The starting design is an 85-residue minibinder aimed at a type II toxin-antitoxin system RelE/ParE family toxin from Nocardiopsis rhodophaea. All structures and binding effects described here are computed, not measured.

Target sequence: MSDDNPIVYHVAYDSLARKELSRLDKSSARRVHAAVLALAKDPRPRGCRQLKGYPGMWRSRVGGYRVVYRIDDGRLTVLALRVAHRREVFRKY

Starting binder sequence: QSILEKMSADELVEMMLKVKKAIKKDKKLRKYIPFFDDFMIMAQMLVPDEDEEDYEEEKKKLQKEFAKILEKFLKKFGLTSLLHQ

This is the structural model for those sequences.
């Protein structure tokens, strides 16, 4: 049985994630932003997965978008690192 | 090359981790770690979930993209021998 007292994480955006969010159309950006803020009360929501080879880094989905974020359970922090559409192209590699 | 295109997504991720390990050991190559990490993170970020309509199509497309890019890294870094370990 889990503790009845809510645990709330502090949520912030890395500069790159902020920039990527700003490039989305307004309705998509609002949906993504709302989902990122919701991580404060549920940092591992349904459908999230941990990135292999990168401890503490997770991916969650928001419709067709993906958010990569870092969880620090000791400090109760979530840092959004990346925002991209799932059909993003690997052009720069 | 064709070996990489026959690998599953899990095998490709494991190969990428081997490449990162090799880059870290090489004084001339370790400067590429941030760029390689960016690729690794983006690759895993974009993997489709099984409940999505286009899952099989997107999965195959991403596996091909992974293989092509990883082959370019292996050739650039002189690490093609890792394919035979």
């Amino acid at each position: 049985m889990s503790d009845d007292n809510p645990i709330v994480y502090h949520v912030a955006y890395d500069s790159l994630a902020r920039k990527e969010l700003s490039r989305l159309d307004k309705s998509s950006a609002r949906r993504v932003h709302a989902a990122v803020l919701a991580l404060a009360k549920d940092p591992r929501p349904r459908g999230c997965r941990q990135l292999k080879g990168y401890p503490g880094m997770w991916r969650s989905r928001v419709g067709g978008y993906r958010v990569v974020y870092r969880i620090d359970d000791g400090r109760l922090t979530v840092l959004a690192l990346r925002v991209a559409h799932r059909r993003e192209v690997f052009r720069k590699y | 090359q064709s070996i990489l295109e026959k690998m599953s997504a899990d095998e490709l991720v494991e190969m990428m981790l081997k490449v990162k390990k090799a880059i870290k050991k090489d004084k001339k190559l370790r400067k590429y770690i941030p760029f390689f990490d960016d690729f690794m993170i983006m690759a895993q970020m974009l993997v489709p979930d099984e409940d999505e309509e286009d899952y099989e199509e997107e999965k195959k497309k991403l596996q091909k993209e992974f293989a092509k890019i990883l082959e370019k890294f292996l050739k650039k870094f002189g690490l093609t021998s890792l394919l035979h370990q």

The binder's second helix lies across the target's strands. Binder I41 nestles against target L51, Y54, M57 and V68, while binder M45 rests on target R66, V68, R82, V83 and A84. An acidic loop follows, in which binder D49, D51, E52 and D54 pair with target arginines. The third helix covers target F90 and Y93, and the first reaches target K52.

Each mutant carries several binder substitutions, which share its outcome. It is compared with the baseline, the best design so far.

## Mutant 1: D38F, F39G, M45F

Introduced into the binder, D38F, F39G and M45F give a severely compromised predicted affinity. Binder D38 gives up its salt bridges to target R82 and K92 and its hydrogen bonds to target Y93. Glycine at 39 removes more packing on Y93 and tends to destabilize a helix. The new F45 keeps much of the methionine's footprint, so the loss of grip around target Y93 is a plausible contributor.

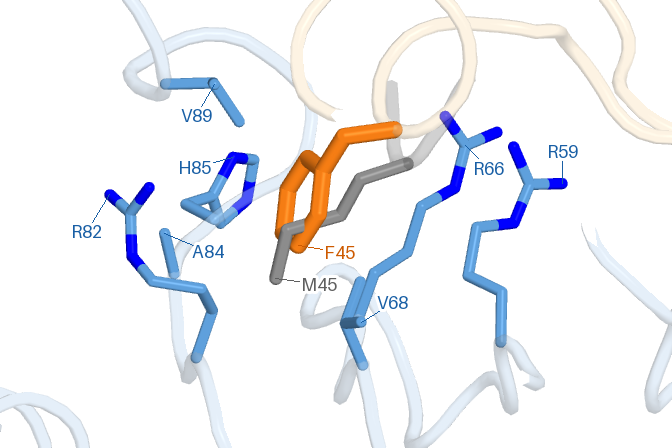
M45F near target R59, R66, V68, R82 and A84, with the old side chain gray, the new one orange and target residues blue. Each close-up shows one of several predicted models, with close polar atoms joined by dashes; the text goes by what most predictions agree on, which may be fewer bonds.

## Mutant 2: V13A, F35G, L46Y

Following V13A, F35G and L46Y, the complex shows impaired binding in the model. Binder Y46 keeps the leucine's partners and adds a hydrogen bond to target E88. However, binder A13 no longer reaches target K52, and binder G35 only grazes target Y93. The losses from these smaller residues may outweigh the new bond.

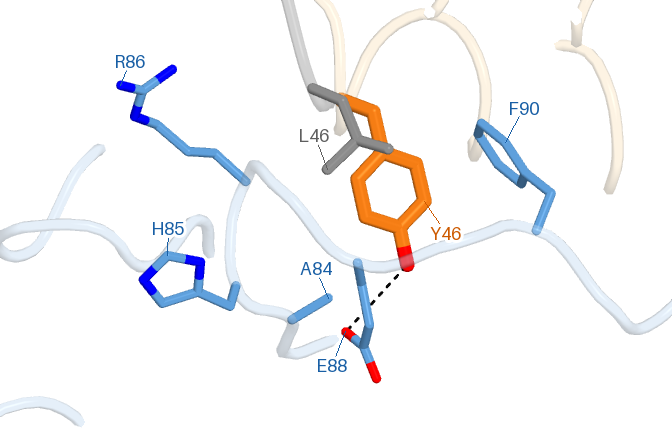
L46Y beside target A84, R86, E88 and F90.

## Mutant 3: E52K, E58Y, E65D

The variant with E52K, E58Y and E65D is predicted to be affinity-lowering. Binder E52 forms salt bridges with target R61, R66 and R86; lysine forfeits them and puts a positive charge beside R61, a likely source of repulsion. Binder Y58 gains contact with target R86, while the shorter binder D65 withdraws from target F90.

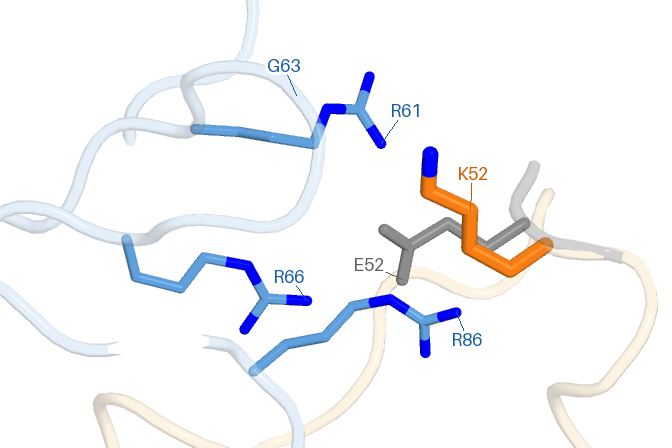
E52K among target R61, R66 and R86.

## Mutant 4: D37W, I41T, V47D

With D37W, I41T and V47D, the binder is expected to hold the target about as tightly as the baseline does. Binder T41 trades the isoleucine's hydrophobic packing for a hydrogen bond to target R82. Binder W37 loses a hydrogen bond to target Y54 but spreads over Y54, L81 and R82, and binder D47 adds salt bridges to target R49 and R59. Gains and losses may cancel, and the baseline stays.

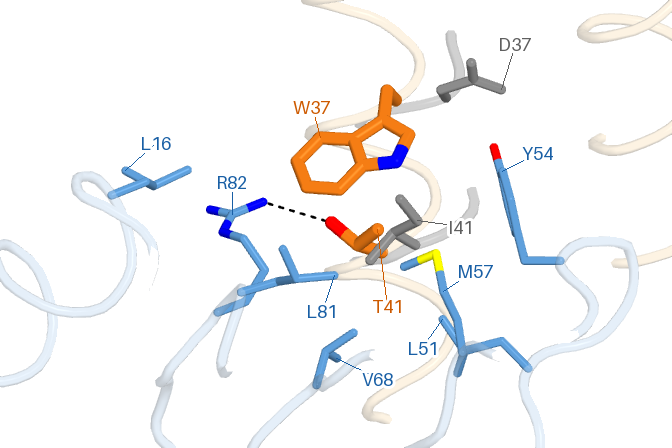
I41T and D37W near target L51, Y54, M57, V68, L81 and R82.

## Mutant 5: F39Q, M40Q, Q44K

Applied together, F39Q, M40Q and Q44K yield a much looser predicted binder. Binder Q39 shifts from target Y93 to F90, and binder Q40 and D37 both lose their hold on target Y54. Binder K44 keeps the hydrogen bond to the backbone of target K52, but brings positive charge to an already basic surface. Both that charge and the lost hydrophobic packing could hurt.

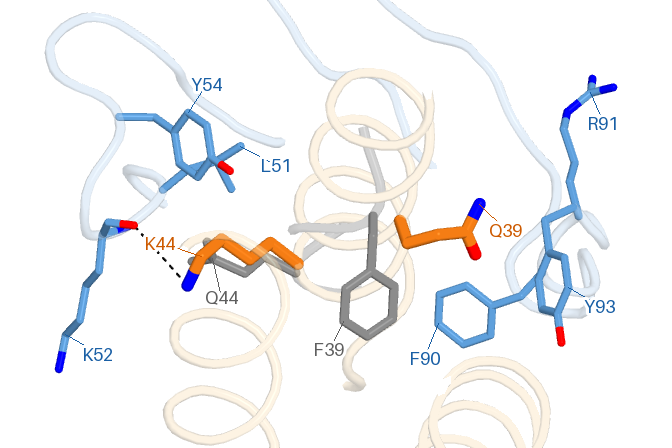
Q44K and F39Q with target L51, K52, Y54, F90 and Y93.

## Mutant 6: K20R, D38V, D49V

Once K20R, D38V and D49V are introduced, computed affinity is compromised. Binder R20, like the lysine, hardly meets target Y54. The valines remove acids: binder position 49 loses its salt bridges to target R49, R59, R61 and R66, and position 38 those to target R82 and K92. Leaving so much positive charge unpaired probably costs binding.

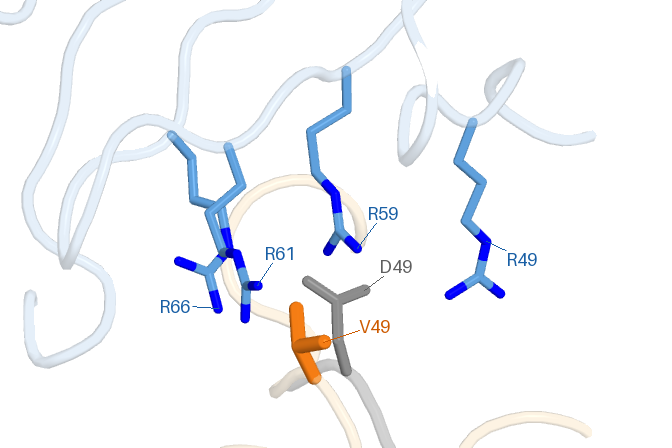
D49V facing target R49, R59, R61 and R66.

## Mutant 7: D38W, V47Q, L62I

Following D38W, V47Q and L62I, modelled binding is essentially unchanged. Binder W38 loses the aspartate's polar contacts but still lies against target Y93, so those contacts appear dispensable in this combination. Binder Q47 keeps the hydrogen bond to target R59, which comes from its backbone. Binder I62 leaves target F90, while a new salt bridge between binder E58 and target R87 may compensate. The substitutions are not kept.

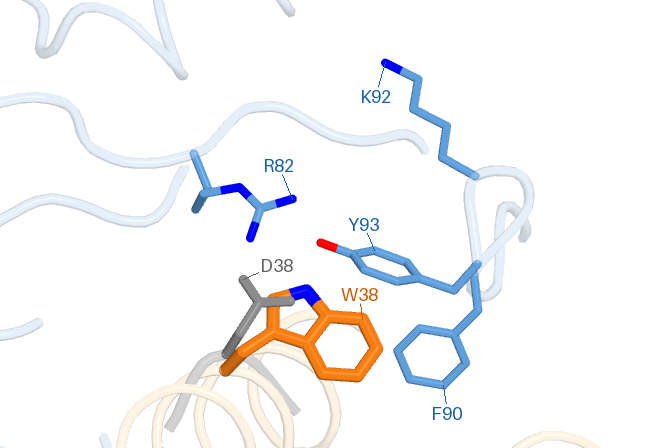
D38W near target R82, F90, K92 and Y93.

## Mutant 8: D38L, F39L, E52F

The combination of D38L, F39L and E52F is classed as affinity-lowering by the prediction. Neither new leucine packs firmly on target Y93, and binder F35 and I69 lose that ring too. Binder F52 leans on target R61 but cannot replace the glutamate's salt bridges. Both the aromatic patch and the arginine cluster seem less well served.

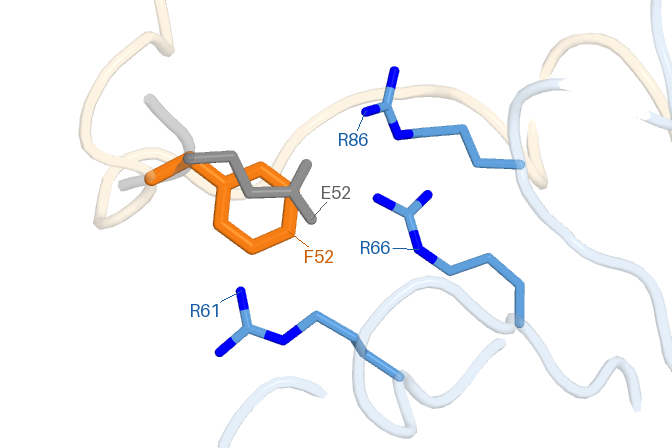
E52F beside target R61, R66 and R86.

## Mutant 9: I41V, A43K, E52L

Carrying I41V, A43K and E52L, the binder is predicted to bind more loosely. Binder V41 retains target L51, Y54 and V68 but falls short of M57, and binder K43 finds no lasting partner. Binder L52 again removes the glutamate's salt bridges, a loss shared with mutants 3 and 8 and therefore a likely cause.

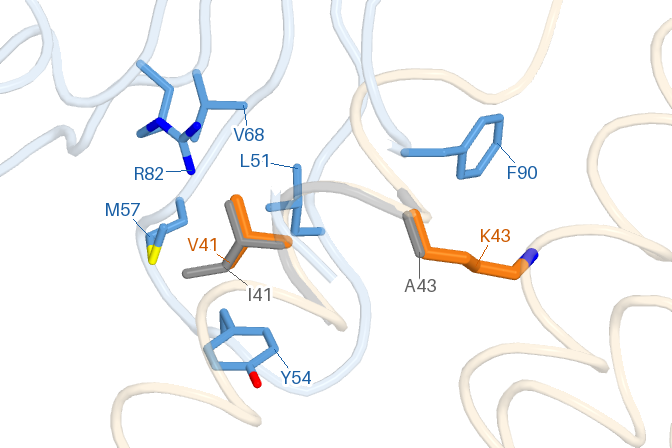
I41V and A43K with target L51, Y54, M57, V68 and F90.

## Mutant 10: K20Y, M45S, E52M

K20Y, M45S and E52M together yield a looser binder in the model. Binder S45 contacts target R59 but is too small to cover the strand surface that methionine occupies. Binder M52 touches target R61 without balancing its charge, and binder Y20 makes no stable contact. Lost packing and lost charge pairing may both contribute.

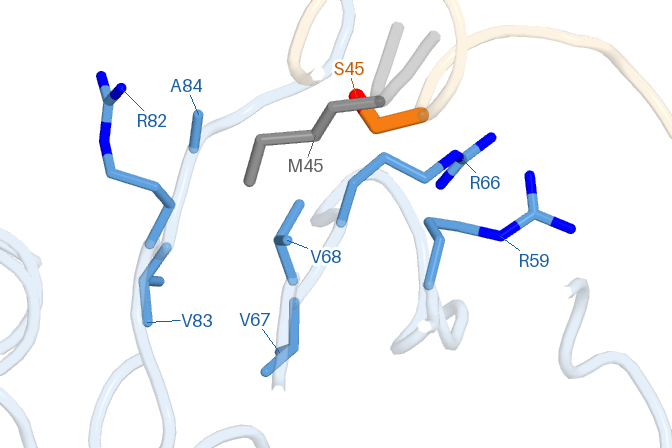
M45S over target R59, R66, V68, R82, V83 and A84.

## Mutant 11: F35D, E58D, Q63E

Introduced into the binder, F35D, E58D and Q63E give an improved predicted affinity. Binder E58 only brushes target R86 and R87, whereas the shorter aspartate forms salt bridges with both, although binder D54 lets go of R86. Binder D35 surrenders the phenylalanine's packing on target Y93, and binder E63 has no stable partner. The new pairing may help, as may the added negative charge facing a basic target. This mutant becomes the baseline, and all three substitutions carry forward.

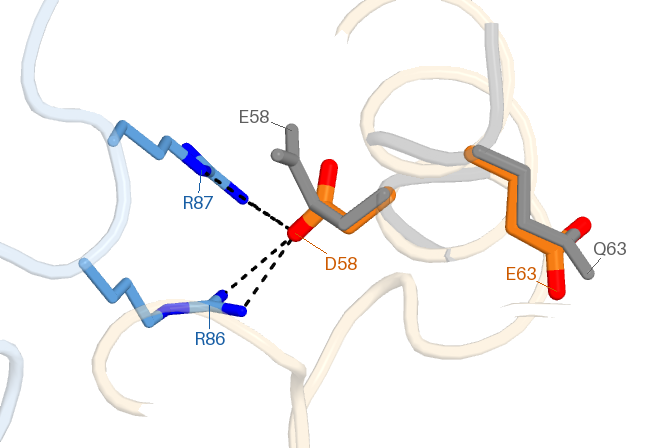
E58D and Q63E, shown with target R86 and R87.

## Mutant 12: E14A, F39Y, I69F

Following E14A, F39Y and I69F, the complex is expected to show impaired binding. Alanine removes the salt bridge from binder E14 to target K52, though binder D10 picks one up. Binder Y39 moves from target Y93 to F90, and binder F69 touches only Y93 where isoleucine spans both rings. The larger side chains may fit this patch less neatly.

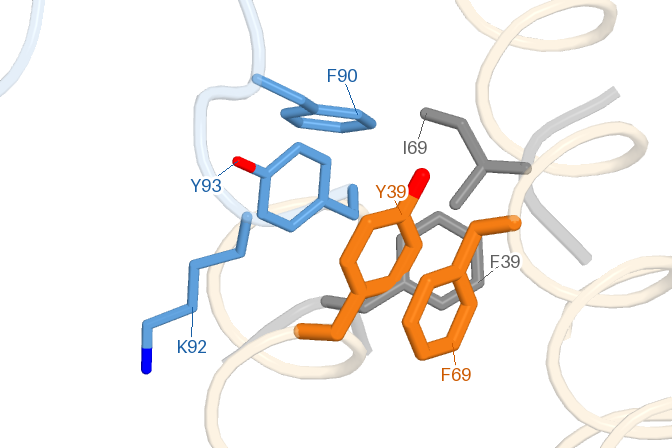
I69F and F39Y near target F90, K92 and Y93.

## Mutant 13: D10E, K20R, M40A

The variant with D10E, K20R and M40A is computed to be affinity-preserving. Binder R20 gains packing and a hydrogen bond with target Y54, and binder A40 still touches that ring despite its small size. Binder position 10 makes no lasting contact with either acid. The new contacts bring no clear net benefit, so the baseline stands.

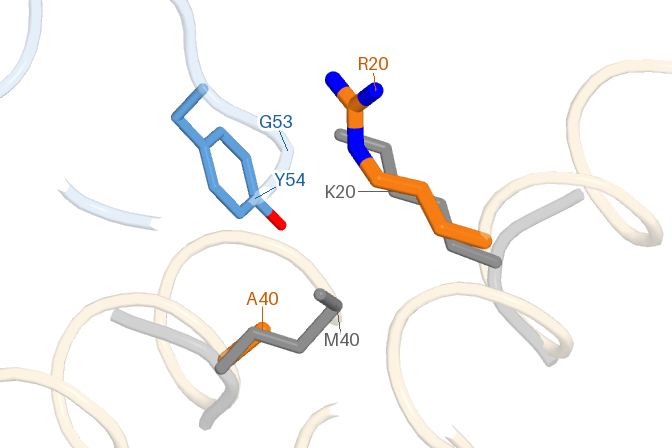
K20R and M40A beside target G53 and Y54.

## Mutant 14: L17V, K20R, M40A

With L17V, K20R and M40A, predicted binding is much like the baseline's. Binder V17 rests against target K52 as the leucine does, and binder R20 and A40 again meet target Y54. This edge of the interface seems to tolerate size changes that preserve contact. The baseline is retained.

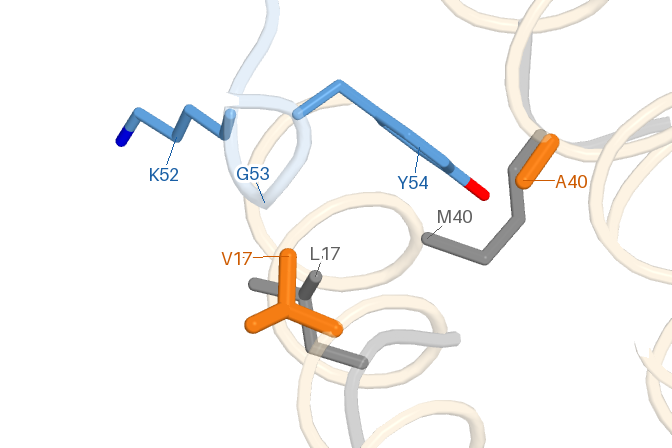
L17V and M40A with target K52, G53 and Y54.

## Mutant 15: L17R, K20Q, D58E

Applied to the baseline, L17R, K20Q and D58E yield a looser predicted binder. Restoring glutamate at binder position 58 loses its salt bridges to target R86 and R87 at unchanged charge, suggesting that side-chain length matters here. Binder R17 also gives up packing on target K52, and binder E14 loses its salt bridge to that lysine. Hydrogen bonds from binder Q20 to target G53 and Y54 apparently do not make up the difference.

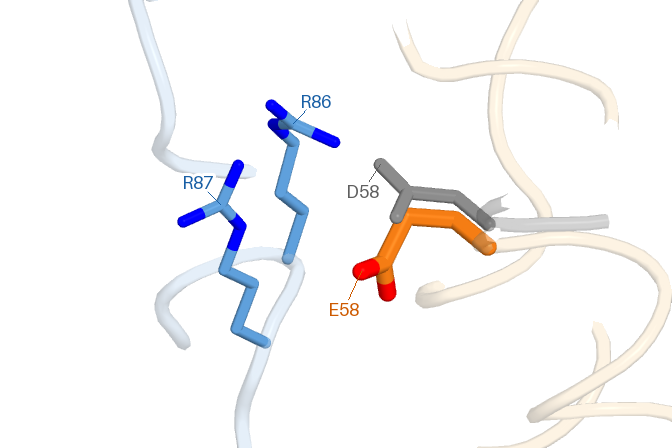
D58E beside target R86 and R87.

## Mutant 16: D51Y, D58W, F73V

When D51Y, D58W and F73V are introduced, modelled affinity is heavily compromised. Binder Y51 loses the salt bridge to target R61. Binder W58 lies against target R87 and hydrogen-bonds to the backbone of R86, but neutralizes neither. Binder V73 no longer reaches target Y93. Aromatic bulk again looks like a poor replacement for acids facing these arginines.

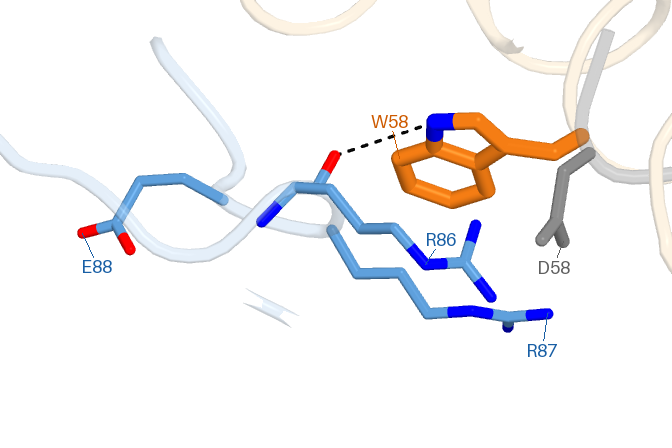
D58W near target R86, R87 and E88.

## Mutant 17: V13I, F66A, E71M

Following V13I, F66A and E71M, the complex shows improved binding in the prediction. Binder I13 keeps the contact with target K52, binder A66 largely releases target F90, and binder position 71 still has no stable partner. These local contacts do not explain the gain. Elsewhere, binder D35 settles against target Y93, and both D35 and D38 pair with target R91, the latter leaving target K92. This rearrangement may be responsible. All three substitutions enter the new baseline.

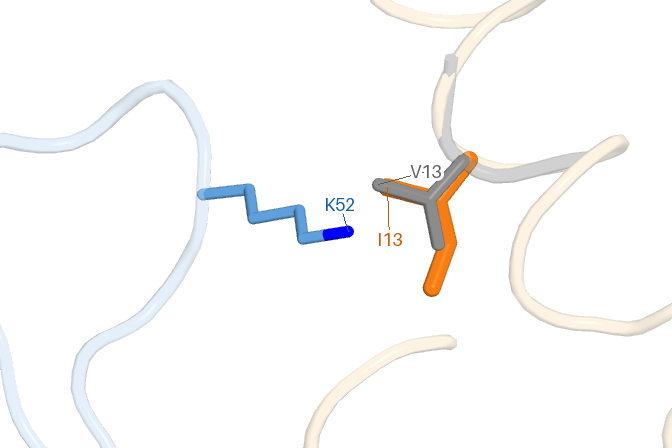
V13I against target K52.

## Mutant 18: Q44E, E53R, I69V

The variant with Q44E, E53R and I69V is predicted to be strongly affinity-lowering. Binder E44 keeps its contacts with target L51 and K52 but loses a backbone hydrogen bond to target R59. Binder R53 and V69 keep their predecessors' partners, so direct contacts hardly account for so large a drop. Possible contributors are the charge reversal near target R86 and the loss of the salt bridges from binder D35 and D38 to target R91.

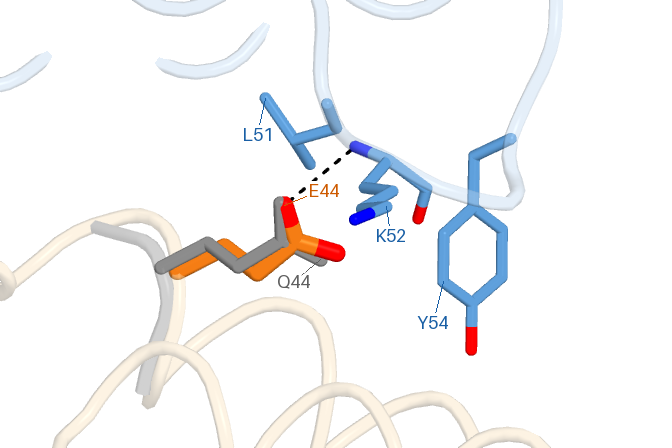
Q44E beside target L51, K52 and Y54.

## The resulting design

The best design is mutant 17, which differs from the start by V13I, F35D, E58D, Q63E, F66A and E71M. It is predicted to bind better than the starting design, and its interface is modelled with confidence.

Final binder sequence: QSILEKMSADELIEMMLKVKKAIKKDKKLRKYIPDFDDFMIMAQMLVPDEDEEDYEEDKKKLEKEAAKILMKFLKKFGLTSLLHQ

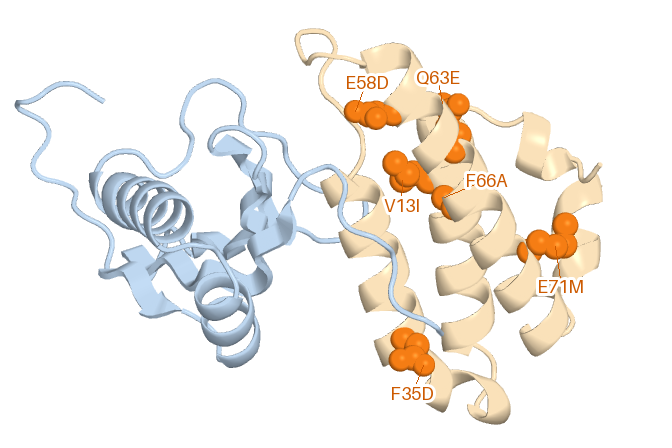
The final complex, with the target pale blue, the binder pale orange and side chains that differ from the start as orange spheres.

## What this target wants from a binder

The predictions favor acids placed against the target's arginines. Binder D49, D51 and E52 serve the cluster of target R49, R59, R61, R66 and R86. Aspartate suits binder position 58, opposite target R86 and R87, and binder D35 and D38 engage target R91, with D38 also reaching R82. Every mutant that removes the acid at binder position 49, 51, 52 or 58 fares worse, while position 38 can accept tryptophan in at least one combination.

They also favor a fitted hydrophobic centre: binder M45 on the target's strands, I41 by target L51 and Y54, L46 on target F90, and F39 and I69 across target F90 and Y93, with F73 supporting Y93. Neutral glutamine appears preferable at binder position 44, since mutants with either charge there fare much worse. Binder position 40 can shrink to alanine alongside K20R, and position 66 does not need its ring.

The changes to avoid are positive or aromatic replacements for the loop's acids, loss of F39 or M45, and polar swaps that uncover target Y54 without compensation. Because substitutions are tested in groups, these preferences are inferred from recurring patterns, and no single one is established in isolation.